# Designing a minibinder against ATP10

The site on the ATP10 protein from an Anaerolineae bacterium poses a mixed chemical problem. A largely helical surface sets aromatic rings and methionines among arginines and a glutamate, so a binder has to cover greasy side chains while accommodating the charges beside them.

Target sequence: MQFPPIEGSNLAKRTFRLPNDLEGELNVVLVAFQRWHQDQVDTWAPLLDELEGTVPGFRYYELPVIRSMNRFSQWMLDEGMRAGIPSQPVRARTITIYTDKEEFRSALQMPEENNIYLMLVTRQGKILWRGRGAYTQETARSLSQAVADQLVAVR

Starting binder, 93 residues: SKSFFRKFRRFFRSLSREEKREAKELIKTFARKFFGVDFDDDDDDDDEFIRELNKKIKKGRKNLKKSLLAAEDLPEEDAYGLAFVFDLLSDDQ

All structures here were modeled rather than measured, so every effect on binding is a prediction. Substitutions always refer to the binder, and each step was made on the running best and compared with it.

## 1. Ser14Phe, Ala23Phe, Pro75Gly and Leu82Glu

Ser14 hydrogen-bonded to target Arg71, Ala23 lay against target Phe72, Pro75 grazed target Arg67, and Leu82 covered target Met76. The set was predicted to weaken binding greatly and left no reliable pose. Lost hydrogen bonding, crowding or a charge beside methionine could each have been responsible.

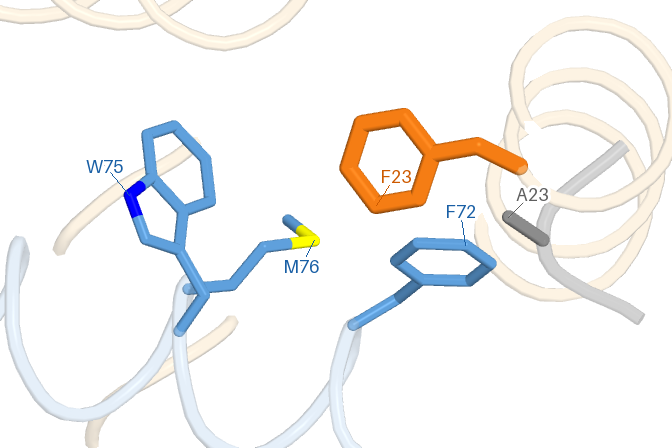
Ala23Phe near target Phe72, Trp75 and Met76, with the old side chain gray, the new one orange and target residues blue. The close-ups each come from a single predicted structure, whose polar contacts are dashed; the text counts only contacts that most of the models share.

## 2. Phe8Thr, Asp78Tyr and Phe84Thr

Phe8 contacted target Phe72 and Trp75, and Phe84 target Glu79, Gly80 and Ala83. Asp78 formed a salt bridge with target Arg67 and a hydrogen bond with target Ser73. The predicted effect was strongly negative, with the binder's placement uncertain. Trading rings for small polar threonines probably stripped away nonpolar surface.

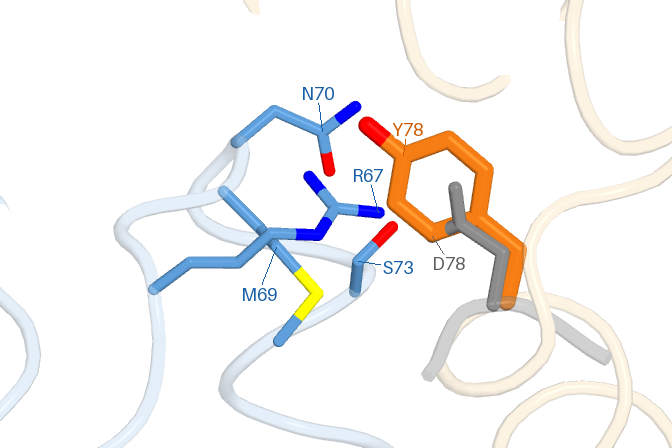
Asp78Tyr with target Arg67, Met69, Asn70 and Ser73.

## 3. Phe8Val

Phe8, in helix 1, met the rings of target Phe72 and Trp75. Valine was predicted to weaken binding sharply, and no dependable complex emerged. It is probably too short to span those rings, and its branching suits helices poorly.

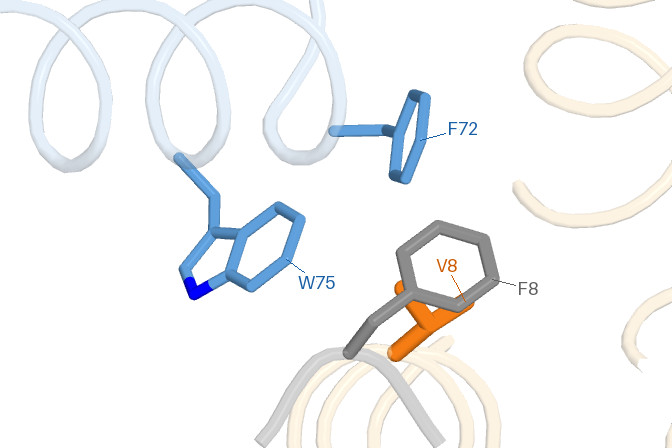
Phe8Val beside target Phe72 and Trp75.

## 4. Leu26Phe

Leu26, in helix 2, only brushed target Asn70, Phe72 and Ser73. The predicted effect was negative. The new ring reached target Phe72 and Met76, but the binder shifted: its Phe4 and Lys7 left target Trp75, and its Asp78 lost the salt bridge. The added bulk seems to have displaced existing contacts.

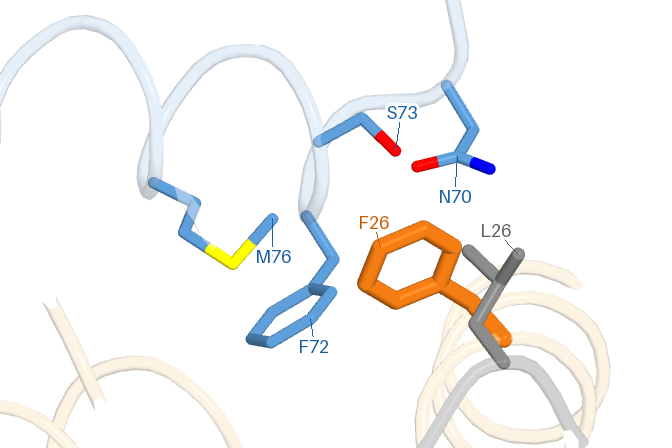
Leu26Phe among target Asn70, Phe72, Ser73 and Met76.

## 5. Arg13Lys, Ala71Ser and Asp78Val

Binder Arg13 and Ala71 had no lasting target contact, while Asp78, in helix 4, bonded to target Arg67 and Ser73. Together the substitutions were predicted to strengthen binding, and this became the running best.

Val78 lightly touched target Met69, Ser73 and Met76, while Lys13 and Ser71 stayed clear. Binder Glu77 gained contact with target Ile66, and binder Ser14 lost its backbone hydrogen bond. A nonpolar residue may suit the neighboring methionines, though valine was not tested alone.

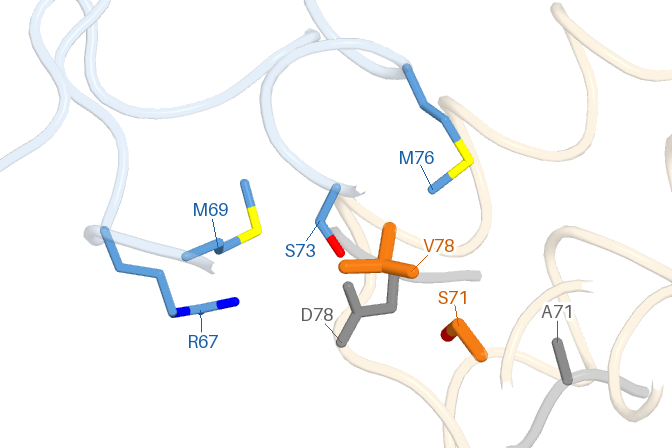
Asp78Val and Ala71Ser, with target Arg67, Met69, Ser73 and Met76.

## 6. Lys33Asn

Lys33, in helix 2, had no persistent contact with the target. Predicted binding was essentially unchanged, and the substitution was not kept. Asparagine also stayed off the interface, and binder Glu77 lost its contact with target Ile66 at no evident cost.

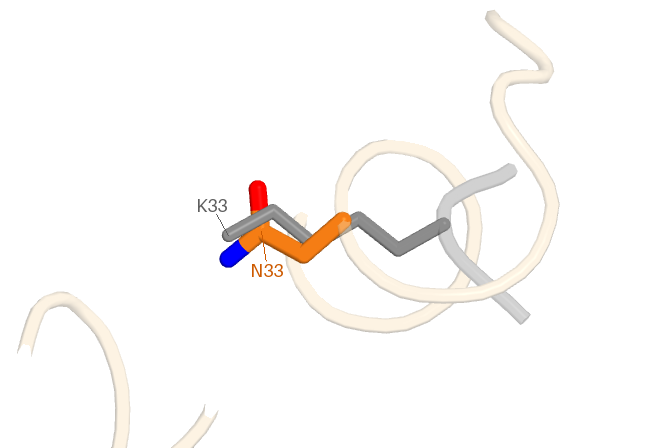
Lys33Asn, with no target residue near enough to draw.

## 7. Phe4His, Phe8Val and Glu22Gln

Phe4 rested against target Trp75 and Glu79, Phe8 against target Phe72 and Trp75, and Glu22 grazed target Asn70. The combination was predicted to weaken binding severely and gave no trustworthy pose. Phe8Val had done the same alone, so little could be inferred about the others.

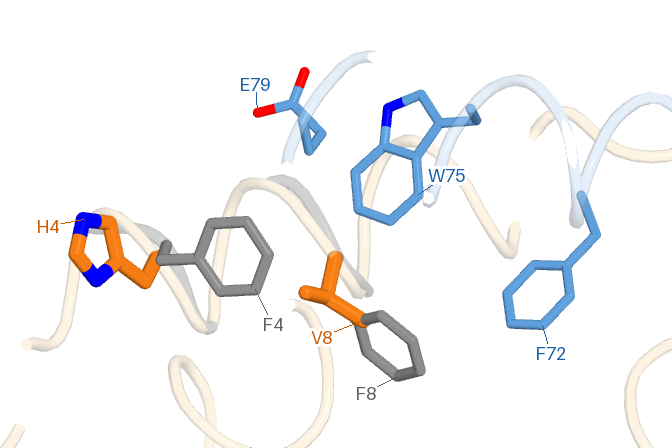
Phe8Val and Phe4His near target Phe72, Trp75 and Glu79.

## 8. Phe4Tyr

Phe4, early in helix 1, contacted target Trp75 and Glu79. Adding a hydroxyl had a negative predicted effect. Tyrosine retained Glu79 but lost Trp75, and binder Glu77 lost its salt bridge to target Arg67. The more polar ring may have sat less well against tryptophan.

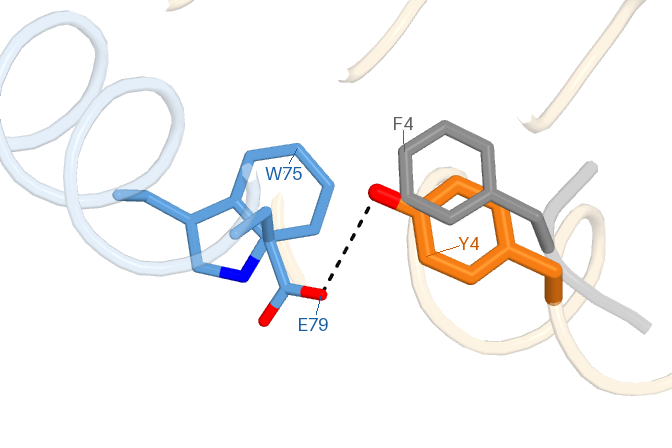
Phe4Tyr beside target Trp75 and Glu79.

## 9. Phe11Ile, Ala23Tyr, Ile27Leu and Phe84Leu

Phe11 touched target Arg71, Phe72 and Trp75. Ala23 and Ile27 also met that Phe72, while Phe84 lay over target Gly80 and Ala83. The predicted effect was heavily negative, and the binder could not be placed reliably. Reshaping so much of the surface around Phe72 probably spoiled the fit.

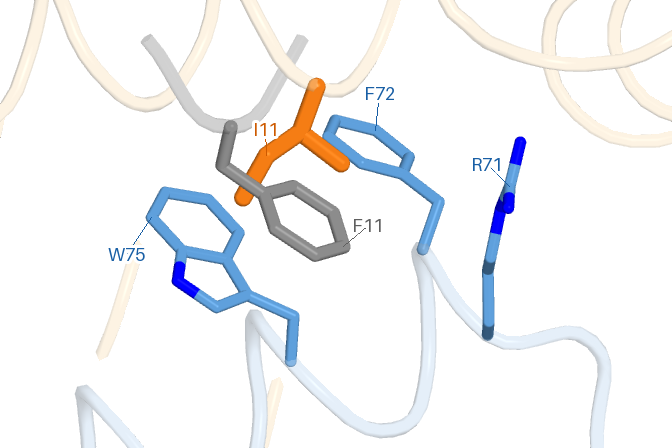
Phe11Ile with target Arg71, Phe72 and Trp75.

## 10. Leu15Tyr

Leu15, in the loop after helix 1, nestled against target Arg71 and Phe72. Tyrosine was predicted to weaken binding drastically, leaving the pose unresolved. Its long, rigid ring may not have fit where leucine did.

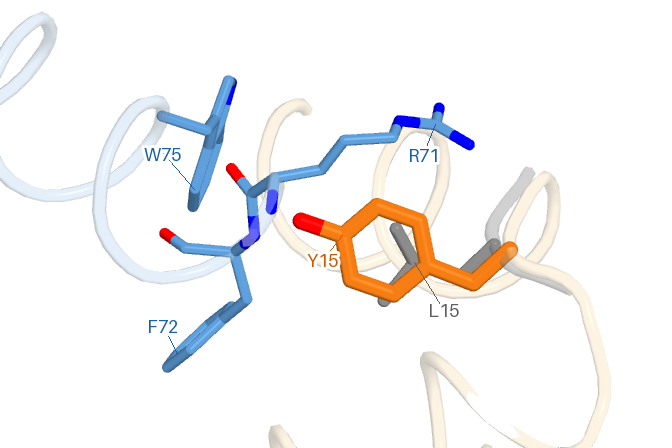
Leu15Tyr near target Arg71, Phe72 and Trp75.

## 11. Val78Pro, Tyr80Phe, Gly81Asp and Phe84Leu

In helix 4, Val78 grazed target Met69, Ser73 and Met76, and Gly81 target Met76 and Leu77. Tyr80 lay against target Arg35 and hydrogen-bonded to it, while Phe84 covered target Gly80 and Ala83. The predicted effect was strongly negative.

The binder moved. Pro78 and Phe80 made no stable contact, Asp81 brushed target Met69, Leu84 met target Arg35, and binder Glu77 lost its salt bridge. Proline may have distorted the helix, or aspartate may have fit poorly in glycine's small, nonpolar space.

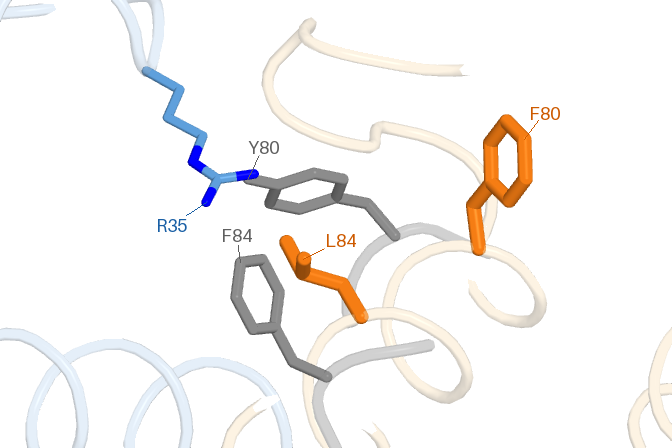
Phe84Leu and Tyr80Phe with target Arg35, the old binder laid onto the new pose.

## 12. Glu19Tyr, Ala23Leu, Leu82Phe and Val85Met

Glu19 formed a salt bridge with target Arg71, Ala23 touched target Phe72, and Leu82 and Val85 contacted target Met76. These substitutions were predicted to weaken binding greatly, with no credible pose. Losing the charge pair while enlarging every side chain plausibly explains it.

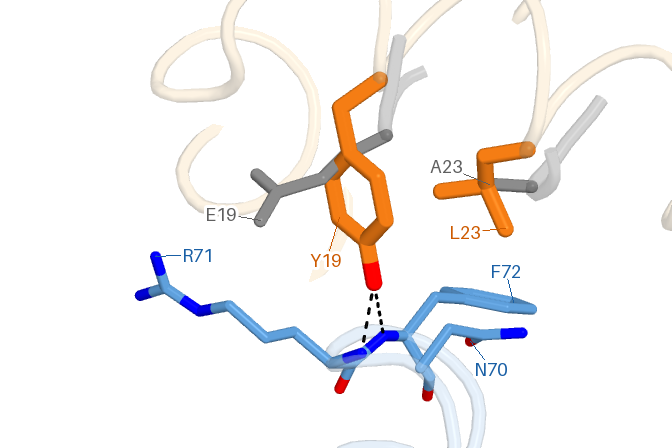
Glu19Tyr and Ala23Leu near target Asn70, Arg71 and Phe72.

## 13. Phe8Trp, Ile27Leu and Leu88Phe

Phe8 met target Phe72 and Trp75, Ile27 met the same Phe72, and Leu88 skimmed target Ala83. A large negative effect was predicted, and the arrangement of the complex was uncertain. Tryptophan may have overfilled position 8, but its role was not isolated.

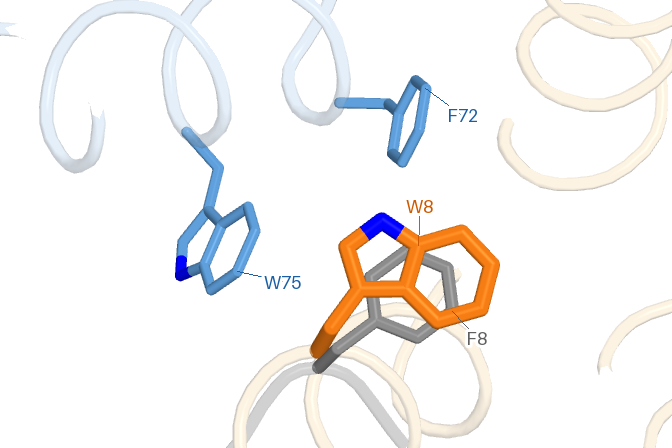
Phe8Trp beside target Phe72 and Trp75.

## 14. Ala23Asn

Ala23, in helix 2, presented its methyl group to target Phe72. Asparagine was predicted to weaken binding sharply and yielded no reliable pose. Every replacement tried here was larger and appeared in a design with this outcome, suggesting tight space. Burying an amide may have added to the cost.

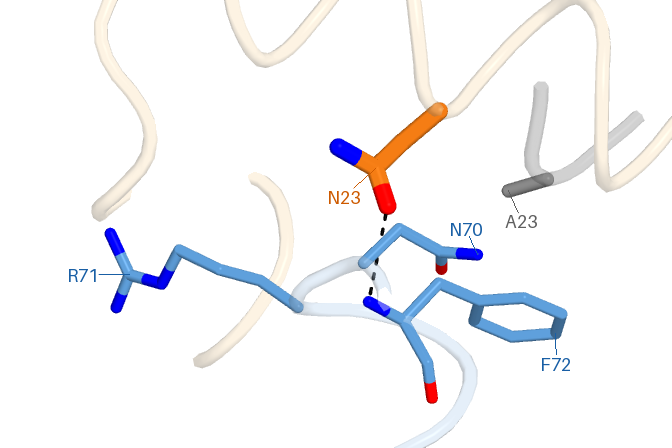
Ala23Asn with target Asn70, Arg71 and Phe72.

## 15. Phe8Leu

Phe8 spanned target Phe72 and Trp75. The predicted effect of leucine was negative, though milder than that of valine. Leu8 still touched both rings, and binder Val78 settled against target Met69, while binder Leu15 lost target Phe72. Leucine apparently supplied enough reach but matched the rings less well than phenylalanine.

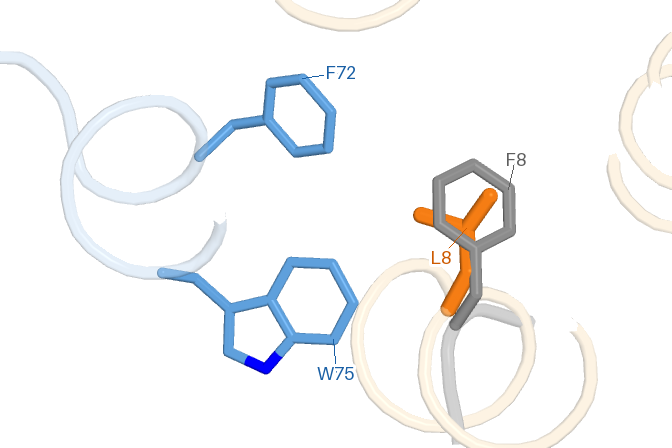
Phe8Leu beside target Phe72 and Trp75.

## 16. Phe5Lys, Thr29Ile, Phe49Tyr and Tyr80Trp

Phe5, Thr29 and Phe49 had no lasting target contact, whereas Tyr80 leaned on target Arg35 and hydrogen-bonded to it. The set was predicted to strengthen binding and became the running best.

Trp80 lost the hydrogen bond but stayed against Arg35 and extended to target Leu77 and Gly80. Binder Ser14 regained its backbone hydrogen bond to target Arg71, and binder Leu82 reached target Phe72. The broader ring is a plausible cause, although the other substitutions, still off the interface, may have helped the fold.

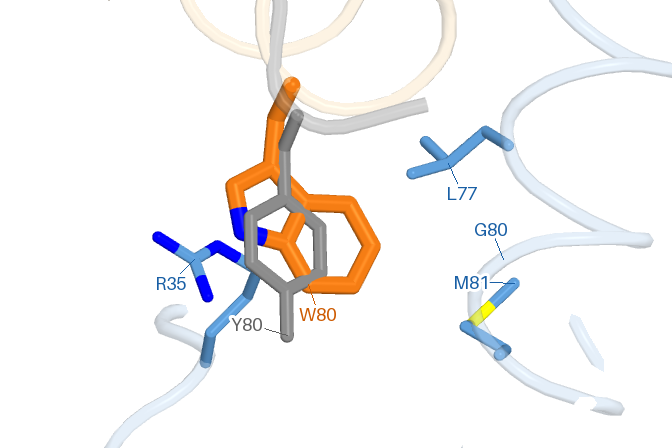
Tyr80Trp among target Arg35, Leu77, Gly80 and Met81.

## 17. Leu88Ala

Leu88, in helix 4, only skimmed target Ala83. The predicted effect was positive, and the substitution was kept. Alanine made no steady contact, but binder Phe84 now lay against target Glu79 and more firmly against Ala83. Trimming leucine may have let that ring settle.

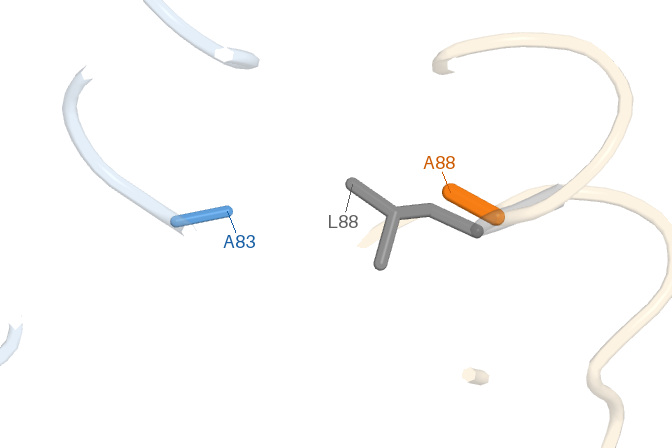
Leu88Ala near target Ala83.

## What this target wants from a binder

The best design combined steps 5, 16 and 17. It had a confidently modeled interface and was predicted to bind far more strongly than the start.

Final binder: SKSFKRKFRRFFKSLSREEKREAKELIKIFARKFFGVDFDDDDDDDDEYIRELNKKIKKGRKNLKKSLLASEDLPEEVAWGLAFVFDALSDDQ

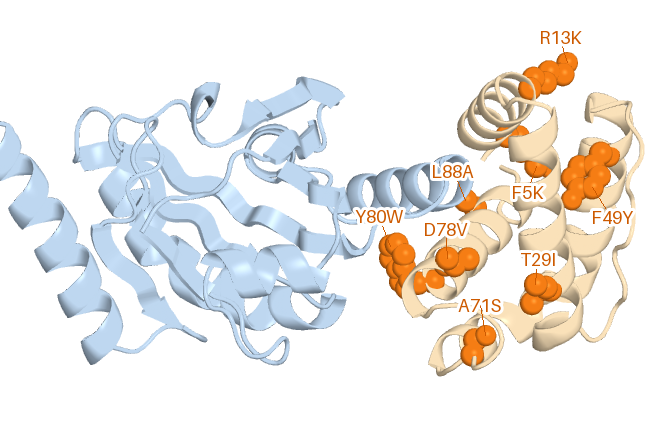
The final complex, with the target pale blue, the binder pale orange and side chains that differ from the start as orange spheres.

The predictions favored a close nonpolar fit around target Phe72 and Trp75, supplied by binder Phe4, Phe8, Phe11, Ala23 and Ile27. Single substitutions supported phenylalanine at 4 and 8, alanine at 23 and leucine at 15, beside target Arg71. Polar contacts bordered this patch: binder Ser14 and Glu19 with target Arg71, binder Lys7 with target Glu79, and binder Glu77 with target Arg67. None of these was tested alone.

On helix 4, the favored design placed Leu82 and Val85 against target Met76, Trp80 across target Arg35, Leu77 and Gly80, and Phe84 over target Glu79, Gly80 and Ala83. Alanine was preferred to leucine at 88, and the salt bridge from 78 appeared dispensable.

The predictions argued against shrinking position 8, adding a hydroxyl at 4, or enlarging 15, 23 or 26, where even new contacts did not offset a shifted pose.